Mutating an antibody against a Sulfurovum MOSC domain-containing protein

The antibody Fv discussed here covers a patch of strands and loops on a MOSC domain-containing protein from Sulfurovum. The patch mixes leucines and histidines with polar and charged side chains. All structures and binding effects described here are predicted by computation, and none is measured.

Target sequence: MKKVGKVCALFTLDKEIKAPYRQTLLTLDCQGIHDDKHYGSMMERTVLISSTESYTLIKEKIGILIPYGYLGKNLLIDFNPCNLPLGTQLKIGDTLLEIMQNCTLYNHLSTLNKRIPKLLKDDRGIFAKVVQLGHIHQEDTIFLLDTAS

Starting design: VH: EVQLQESGPSLVKPSQTLSLTCSVTGDSISFKVWSWIRKFPGNKLEYMGYIASEDRAYYHPSLKSRISITRDTSKNQHYLQLSSVTTEDTATYYCANYKLSYWGEGTLVTVSA VL: DIVLTQSPATLSVTPGDSVSLSCRASQSVEKNLHWYQQKSHESPRLLIKYASVLLSGIPSRFSGSGSGTDFTLSINSVETEDFGMYFCQQSFAYPHTFGGGTKLEIK

Folding the sequences together gives this model.
């Protein structure tokens, strides 16, 4: 089990109000993140992870400061997870997450700036599913586990 | 419906440990986060801390050296211990869920010689 | 610690008046500001979460607004059951903190 990073910020997303709610703690079960708009949806798409690198890239290349959470993801981490293989398992706080597909559409962000979707082609965020229930706290250490298969 | 009820001594002597129990009915405490809050004379509220599902706890920094929040899922109870109390710890103590949408009735604890 | 300053400390009104209660944070708490009512001999009751989301079962005469550092709880046409203490609370950062309260009392 290898330390690979930390949780920088946590968010829940509202179905109707398209603004993130910052959280100091998230509760996760097999249906996803409690109080989040993706709770109870497809298991493979219930947890969304973004990196601080995406926000830095937007600032450096476009000159826009996007507030954390406004890229529409639940977990903000300090490394880009998009190169992790499908099925990679991450231990975060009490939880075990399994990496799923990369996020491929940034439709809501095109309204902020048309260049963002293309700029973030390798850092649009990634889906995960919940393998082990529990809680994630702000500043939790992220550990990479061996690939199960 | 979720209900919370605090119990424990109403009078504690200085330097002793204050110990309270929160009993939860209508829901399981497993995989949920439970908080303790106190209200001082003069209507000042303080968020004391919480206990999460795997005994992971958060404590207010000013209380960190004296506070312990624990749980027993088989009894559906969680507990507050505050050591080395002084008269400044006299307050009404509440248990609540993490989001503070369900509150117990509160119990007044007086710290007096 | 994030300090929440509530004003006024006391607000004396006649039933039927409309009132606004202020909560100011020492730094931005985004929308993570919640409002509670506490009547005499009762536990606090959550009225509004995330600045403006009214909880189920709370009368529509209650509303909230604001973001960042400045927040307002409004009561349209105060009823006799509304008198009591009102607290704001932030959940943006640890430690979570409460304001000092506003007492709403009959004139």
């Amino acid at each position: 089990m290898k330390k690979v990073g930390k949780v920088c910020a946590l968010f829940t997303l509202d179905k109707e109000i398209k603004a993130p709610y910052r959280q100091t703690l998230l509760t996760l079960d097999c249906q996803g993140i409690h109080d989040d708009k993706h709770y109870g949806s497809m298991m493979e798409r219930t947890v969304l992870i973004s990196s601080t690198e995406s926000y830095t890239l937007i600032k450096e290349k476009i000159g826009i400061l996007i507030p954390y959470g406004y890229l529409g993801k639940n977990l903000l981490i300090d490394f880009n997870p998009c190169n992790l293989p499908l099925g990679t398992q991450l231990k975060i706080g009490d939880t075990l997450l399994e990496i799923m597909q990369n996020c491929t559409l940034y439709n809501h962000l095109s309204t902020l700036n048309k260049r963002i979707p293309k700029l973030l082609k390798d850092d649009r965020g990634i889906f995960a599913k919940v393998v082990q229930l529990g809680h994630i706290h702000q500043e939790d250490t992220i550990f990479l586990l061996d690939t199960a298969s | 419906e979720v209900q919370l009820q605090e119990s424990g001594p109403s009078l504690v002597k200085p330097s002793q440990t204050l110990s309270l129990t929160c009993s939860v009915t209508g829901d399981s405490i497993s995989f949920k986060v439970w908080s303790w809050i106190r209200k001082f004379p003069g209507n000042k509220l303080e968020y004391m801390g919480y206990i999460a599902s795997e005994d992971r706890a958060y404590y207010h920094p000013s209380l960190k050296s004296r506070i312990s929040i624990t749980r027993d899922t088989s009894k559906n109870q969680h507990y507050l211990q505050l050591s080395s109390v002084t008269t400044e710890d006299t307050a009404t103590y509440y248990c609540a869920n993490y989001k503070l949408s369900y509150w117990g009735e509160g119990t007044l604890v007086t710290v007096s010689a | 610690d994030i300090v929440l300053t509530q004003s006024p400390a006391t607000l004396s009104v006649t039933p039927g008046d409309s009132v606004s209660l202020s909560c100011r944070a020492s730094q931005s708490v985004e929308k993570n500001l919640h409002w509670y009512q506490q009547k005499s001999h009762e536990s606090p009751r959550l009225l509004i979460k995330y600045a403006s989301v009214l909880l189920s079962g709370i009368p529509s005469r209650f509303s909230g607004s604001g973001s960042g550092t400045d927040f307002t709880l409004s009561i349209n046409s105060v009823e006799t059951e509304d008198f009591g203490m009102y607290f704001c609370q932030q959940s943006f950062a640890y430690p979570h903190t409460f304001g000092g309260g506003t007492k709403l009392e009959i004139k």

Numbering is sequential along each chain, with no antibody scheme applied. Each variant is made from the best design so far, called the reference, and compared with it.

Problem: Light-chain N32, in CDR-L1, hydrogen-bonds to the backbone of target R22. What does N32W do?

Solution: Predicted affinity decreases sharply, and the mutation is dropped. No reliable binding pose emerges. Probably the bulky indole cannot replace a small amide so close to the target backbone.

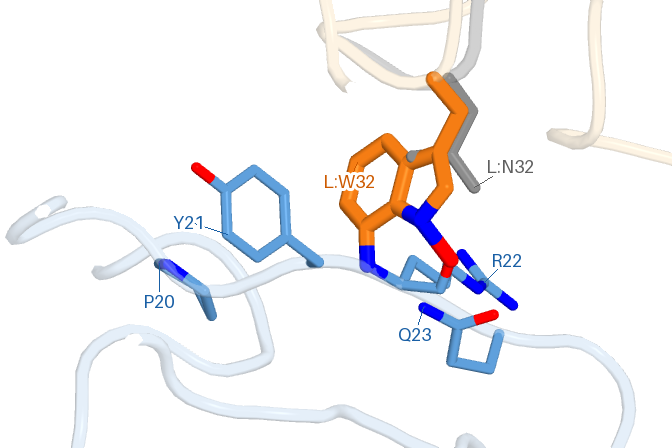
Light-chain N32W is shown with the old side chain in gray, the new one in orange, and target P20, Y21, R22 and Q23 in blue. These views use one predicted model apiece and draw its polar contacts as dashes; the text follows the consensus of the predictions, so the two can differ.

Problem: Light-chain Y94, in CDR-L3, lies against target T24 and hydrogen-bonds to it. How does Y94G fare?

Solution: Predicted affinity is essentially unchanged, so the reference stays. Glycine hardly reaches target T24, while heavy-chain R56 gains contact with target D94. The tyrosine seems to contribute little overall.

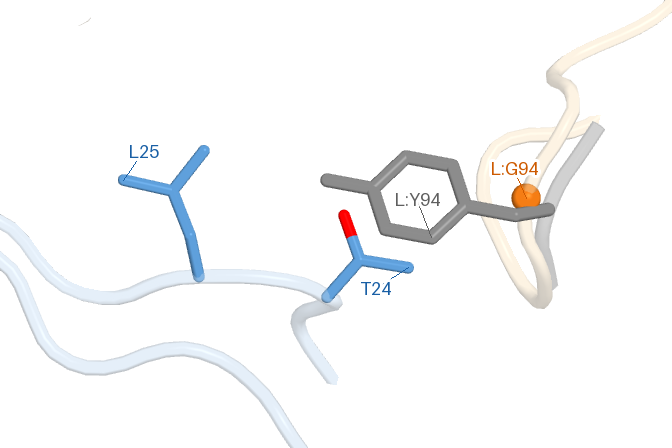
Light-chain Y94G appears beside target T24 and L25.

Problem: Heavy-chain R56, in CDR-H2, forms a salt bridge with target D140, and both touches and hydrogen-bonds to target H137. What follows from R56Y?

Solution: The variant is predicted to bind far worse and is discarded. Its placement is uncertain, but losing a positive charge beside an aspartate is a plausible cause.

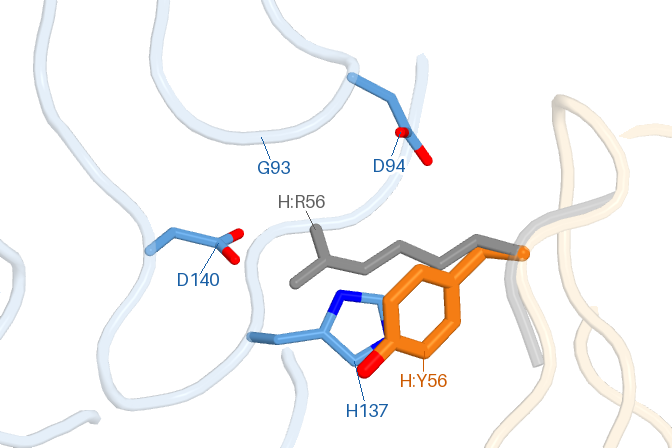
Heavy-chain R56Y is laid onto the earlier design's pose, near target G93, D94, H137 and D140.

Problem: Light-chain Y50, in CDR-L2, rests on target Y21 and hydrogen-bonds to target Q23. What is the effect of Y50F?

Solution: It is expected to reduce affinity greatly and is not kept. The complex cannot be modelled with confidence. Phenylalanine lacks only the hydroxyl, which suggests that the bond to target Q23 matters.

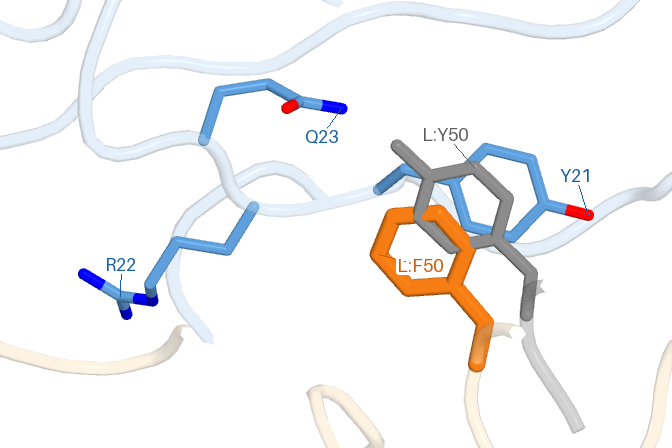
Light-chain Y50F is drawn with target Y21, R22 and Q23.

Problem: Heavy-chain A52, in CDR-H2, touches the target strand residue H135. How does A52Y compare?

Solution: Predicted affinity increases, and this variant becomes the reference. Tyrosine packs against target L25, H135 and H137, with a backbone hydrogen bond to H135. Light-chain Y94 now touches and bonds to target H137, while heavy-chain R56 shifts its packing from target H137 to G93. The ring probably covers strand surface that alanine cannot reach.

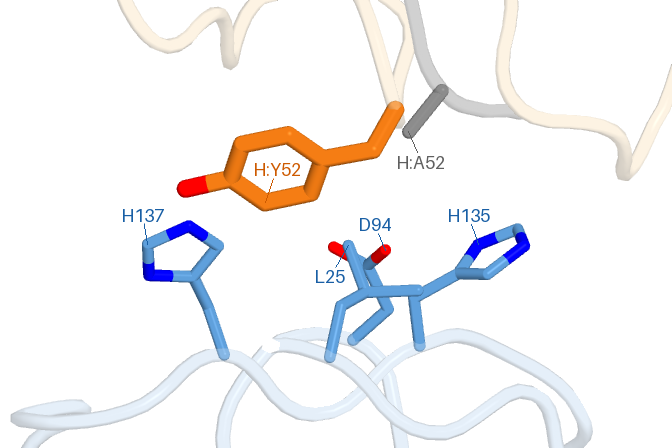
Heavy-chain A52Y sits among target L25, D94, H135 and H137.

Problem: Heavy-chain V33, in CDR-H1, shares target L25 and H135 with heavy-chain Y52, and heavy-chain R56 now pairs with target D94 and D140. What happens with V33Q, Y52N and R56L together?

Solution: The variant is far inferior by the score and is set aside. It has no dependable pose. Both nonpolar packing and charge pairing may suffer, but their effects cannot be separated.

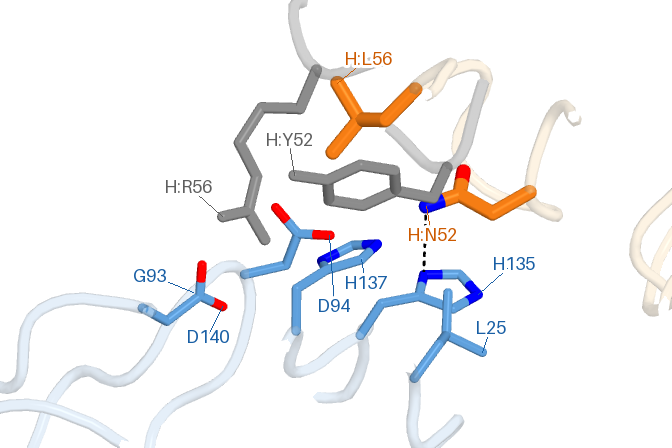
Heavy-chain Y52N and R56L are shown with target L25, D94, H135, H137 and D140.

Problem: Light-chain H96, in CDR-L3, lies against target T24 in this reference. What does H96F change?

Solution: Predicted affinity holds about level, and the reference stands. Phenylalanine also meets target T24, so either ring seems acceptable. Elsewhere, heavy-chain R56 and Y98 lose their packing on target G93 and L25, respectively.

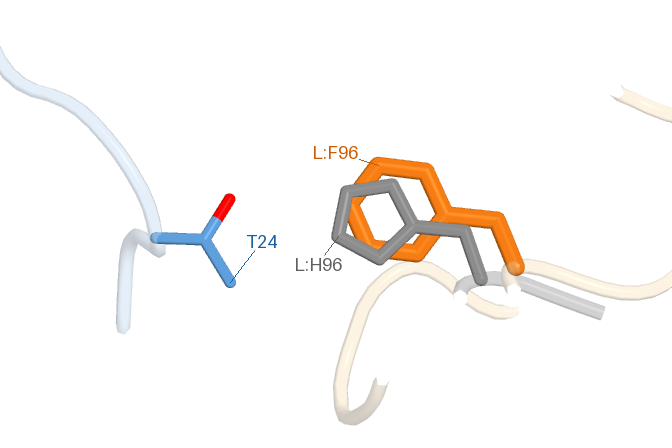
Light-chain H96F appears next to target T24.

Problem: Heavy-chain R56 touches target G93 and forms salt bridges with target D94 and D140. How does R56N fare?

Solution: It is predicted to bind worse, so arginine stays. Asparagine only grazes target D94. Heavy-chain Y50 moves its packing from target H137 to L25, and light-chain Y94 loses its bond to target H137. As with tyrosine here, the likely problem is a neutral residue facing acidic ones.

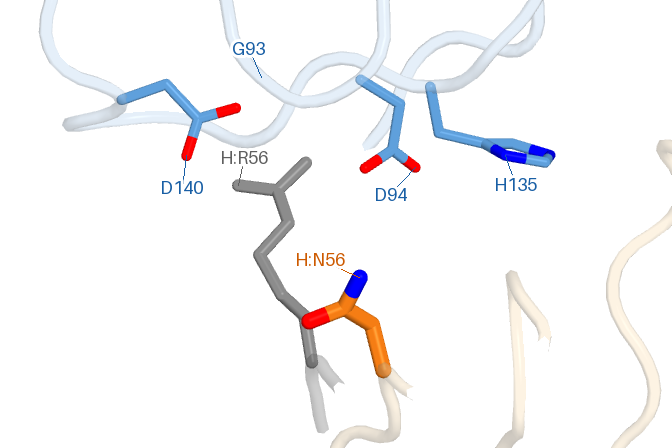
Heavy-chain R56N is drawn with target G93, D94, H135 and D140.

Problem: Heavy-chain Y58, in CDR-H2, makes only glancing contact with target H137. What comes of Y58R?

Solution: The mutation is expected to enhance affinity and is carried forward. Arginine packs against target H137, which may explain the gain, although other contacts shift too. Heavy-chain Y50 replaces heavy-chain Y52 on target L25, light-chain E30 adds packing on target R22, and heavy-chain R56 loses its contact with target G93 and its bridge to D140.

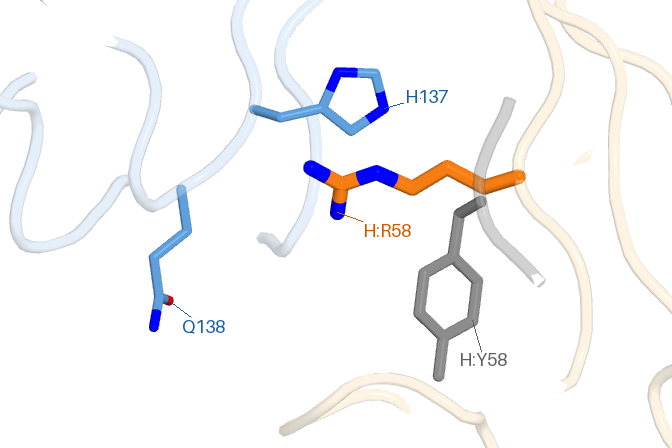
Heavy-chain Y58R is shown near target H137 and Q138.

Problem: Light-chain Y94 now scarcely reaches target T24. What does Y94E do?

Solution: The variant is superior by the score and becomes the reference. Glutamate lies against target T24 and hydrogen-bonds to target H137. Heavy-chain R56 regains its bridge to target D140, and heavy-chain Y52 leaves target H137 and takes target L25 back from heavy-chain Y50. A flexible hydrogen-bond acceptor seems to suit this polar spot better than tyrosine or glycine.

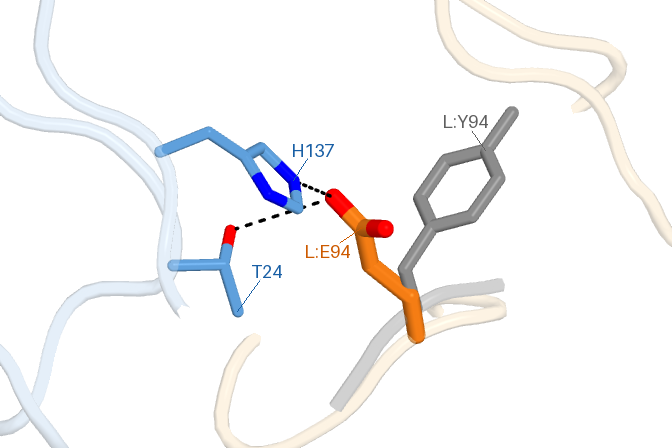
Light-chain Y94E appears with target T24 and H137.

Problem: Light-chain Y50 still rests on target Y21 and bonds to target Q23. How does Y50L compare?

Solution: Predicted affinity decreases, and tyrosine is retained. Leucine keeps the contact with target Y21 but cannot bond to Q23, again pointing to the hydroxyl. The contacts do not explain why phenylalanine's earlier penalty is larger.

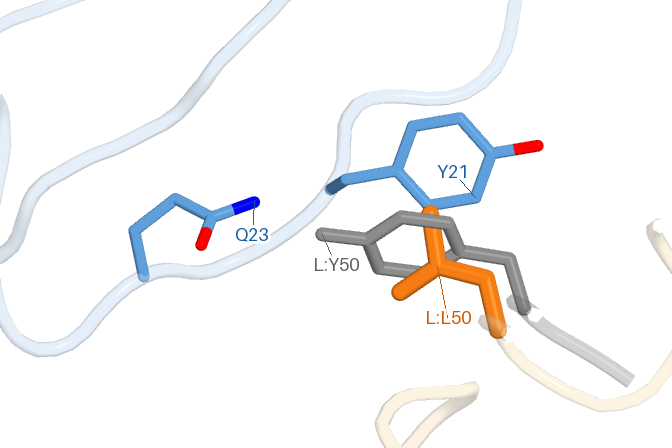
Light-chain Y50L is drawn beside target Y21 and Q23.

Problem: Heavy-chain Y52 engages target L25 and H135, light-chain E30 in CDR-L1 pairs with target R22, and light-chain E94 meets target T24 and H137. What results from heavy-chain Y52F with light-chain E30T and E94Y?

Solution: Predicted affinity decreases steeply, and none is kept. Phenylalanine touches target H135 and H137 without the backbone bond, threonine makes no lasting contact, and tyrosine just brushes target T24. Heavy-chain R56 also loses target D140. The missing salt bridges and hydrogen bonds probably share responsibility.

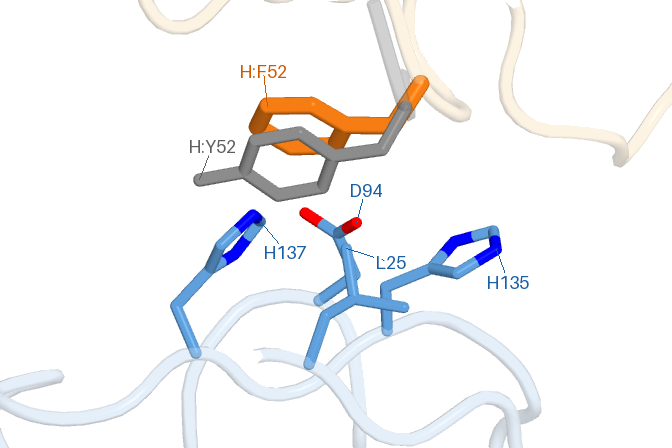
Heavy-chain Y52F is shown with target L25, D94, H135 and H137.

Problem: Heavy-chain Y52 covers target L25 and H135, heavy-chain R58 touches and bonds to target H137, and light-chain L55 in CDR-L2 has no stable contact. What about heavy-chain Y52D and R58Y with light-chain L55M?

Solution: This combination is predicted to bind much worse and is dropped. Aspartate touches target H135 and bonds to H137, but sits near the negative charge of target D94. Neither other new residue holds a contact, and light-chain E94 loses its bond to target H137. Despite added contacts from heavy-chain Y50 and S53, repulsion may weigh on the result.

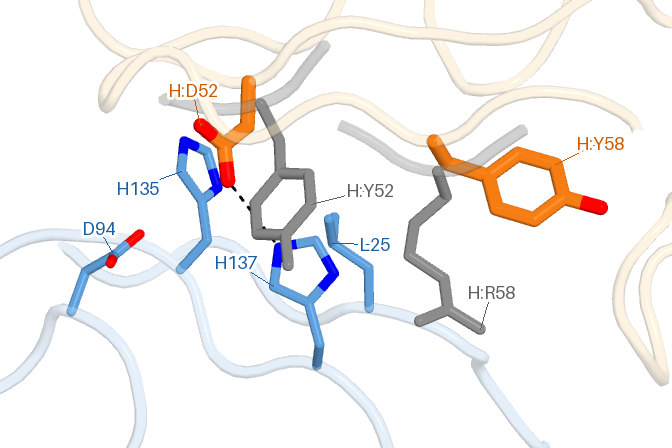
Heavy-chain Y52D and R58Y appear with target L25, D94, H135 and H137.

Problem: Heavy-chain Y98, in CDR-H3, bonds to target T24 and touches target L25. Light-chain K31 has no steady partner, while light-chain N32 bonds to the target R22 backbone. How does heavy-chain Y98S fare with light-chain K31Y and N32W?

Solution: The variant is far inferior by the score, so the reference remains. No trustworthy pose is found. Light-chain N32W behaves similarly alone and may be sufficient to explain this.

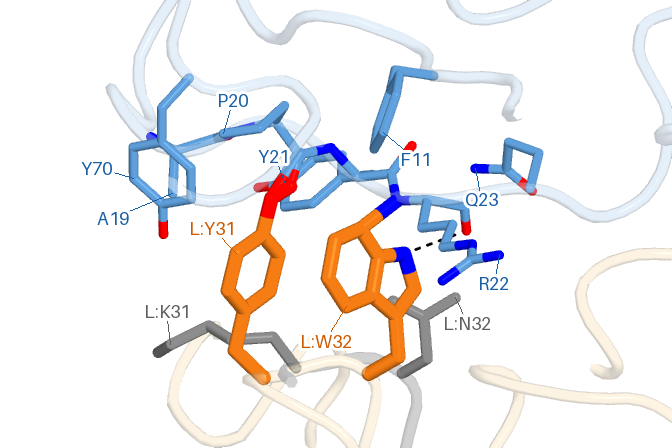
Light-chain N32W and K31Y are drawn near target residues including P20, Y21, R22 and Q23.

Problem: Heavy-chain F31, in CDR-H1, lies on target L133, while light-chain E30 and N32 hold target R22 by its side chain and backbone. What follows from heavy-chain F31L with light-chain E30S and N32D?

Solution: Together they are expected to reduce affinity greatly, and they are rejected. Leucine still meets target L133, but serine loses target R22 and aspartate hardly reaches it. Heavy-chain V33 loses target L25, and light-chain E94 and H96 lose contacts with target T24. The loosened hold on target R22 is a likely contributor.

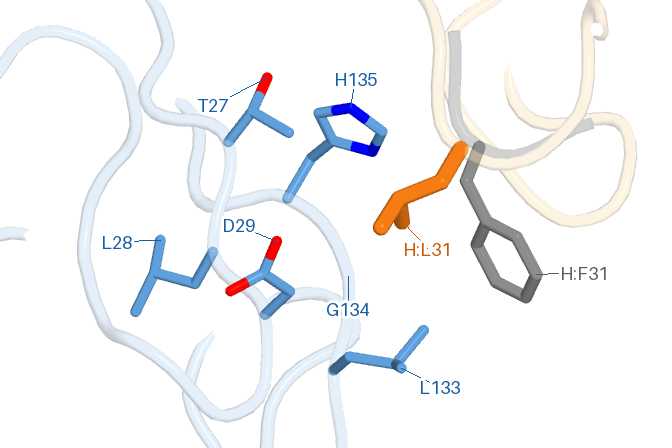
Heavy-chain F31L is shown among target T27, L28, D29, L133, G134 and H135.

Problem: Heavy-chain R58 bonds to target H137, heavy-chain Y98 engages target T24 and L25, and light-chain H96 now bonds to target T24. What happens with heavy-chain R58Y and Y98H plus light-chain H96F?

Solution: The variant is predicted to bind better and becomes the reference. Tyrosine has no persistent contact, histidine skims target L25, and phenylalanine packs against target T24. With hydrogen bonds lost, the contacts do not explain the gain, and no single mutation can be credited.

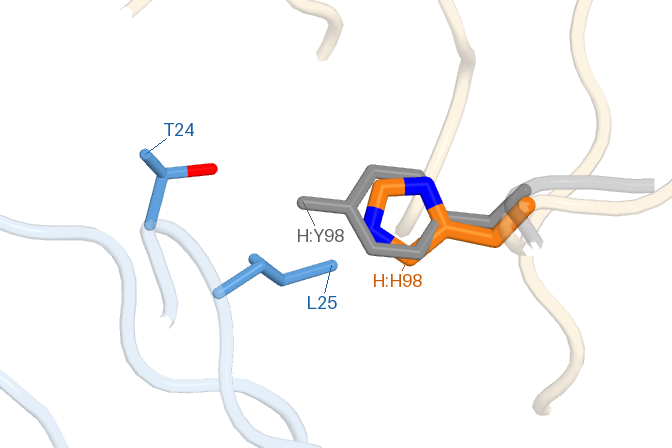
Heavy-chain Y98H appears beside target T24 and L25.

Problem: Heavy-chain V33 and Y52 cover target L25 and H135, with the tyrosine also on target H137, and light-chain Y50 engages target Y21 and Q23. How do heavy-chain V33E and Y52D fare with light-chain Y50F?

Solution: Predicted affinity decreases markedly, leaving the reference in place. The pose is unresolved. Plausible causes include acidic groups on a packing surface near target D94 and loss of the light-chain Y50 hydroxyl, which is costly even alone.

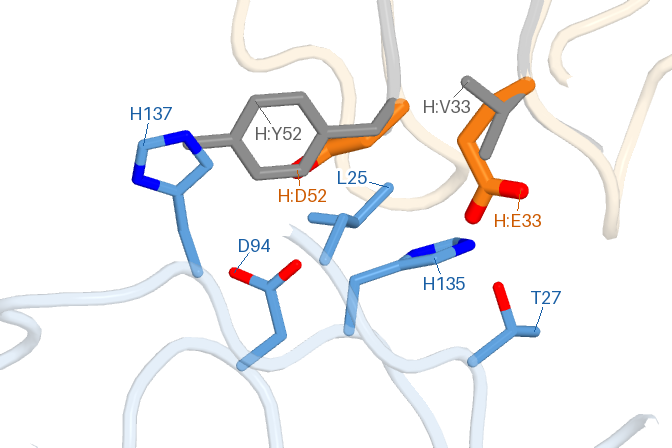
Heavy-chain Y52D and V33E are laid onto the earlier design's pose, with target L25, T27, D94, H135 and H137.

The best design overall carries heavy-chain A52Y and Y98H and light-chain Y94E and H96F, with heavy-chain position 58 back at tyrosine. It is predicted to bind far better than the start, and its interface is modelled with confidence.

Final design: VH: EVQLQESGPSLVKPSQTLSLTCSVTGDSISFKVWSWIRKFPGNKLEYMGYIYSEDRAYYHPSLKSRISITRDTSKNQHYLQLSSVTTEDTATYYCANHKLSYWGEGTLVTVSA VL: DIVLTQSPATLSVTPGDSVSLSCRASQSVEKNLHWYQQKSHESPRLLIKYASVLLSGIPSRFSGSGSGTDFTLSINSVETEDFGMYFCQQSFAEPFTFGGGTKLEIK

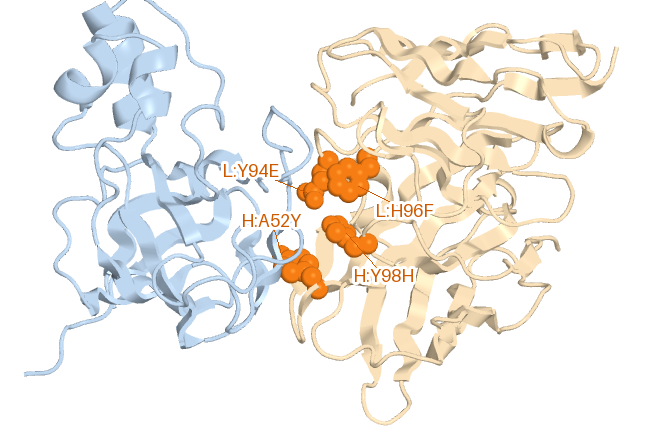
The whole final complex shows the target in pale blue and the binder in pale orange, with side chains that differ from the start as orange spheres.

On the target strands, the predictions favor tyrosine at heavy-chain 52, covering target L25, H135 and H137, and glutamate at light-chain 94, bonding to target T24 and H137. They favor arginine at heavy-chain 56, opposite target D94 and D140. Nonpolar heavy-chain F31 and V33 add packing around target L133 and L25, though neither is tested alone.

On the target loop from Y21 to Q23, they favor tyrosine with its hydroxyl at light-chain 50, a small amide at light-chain 32 and, on evidence from combined mutations only, glutamate at light-chain 30 facing target R22. Heavy-chain 58 and 98 and light-chain 96 appear more tolerant. The changes to avoid are bulk at light-chain 32, a neutral residue at heavy-chain 56, loss of the bond to target Q23 and, probably, negative charge beside target D94.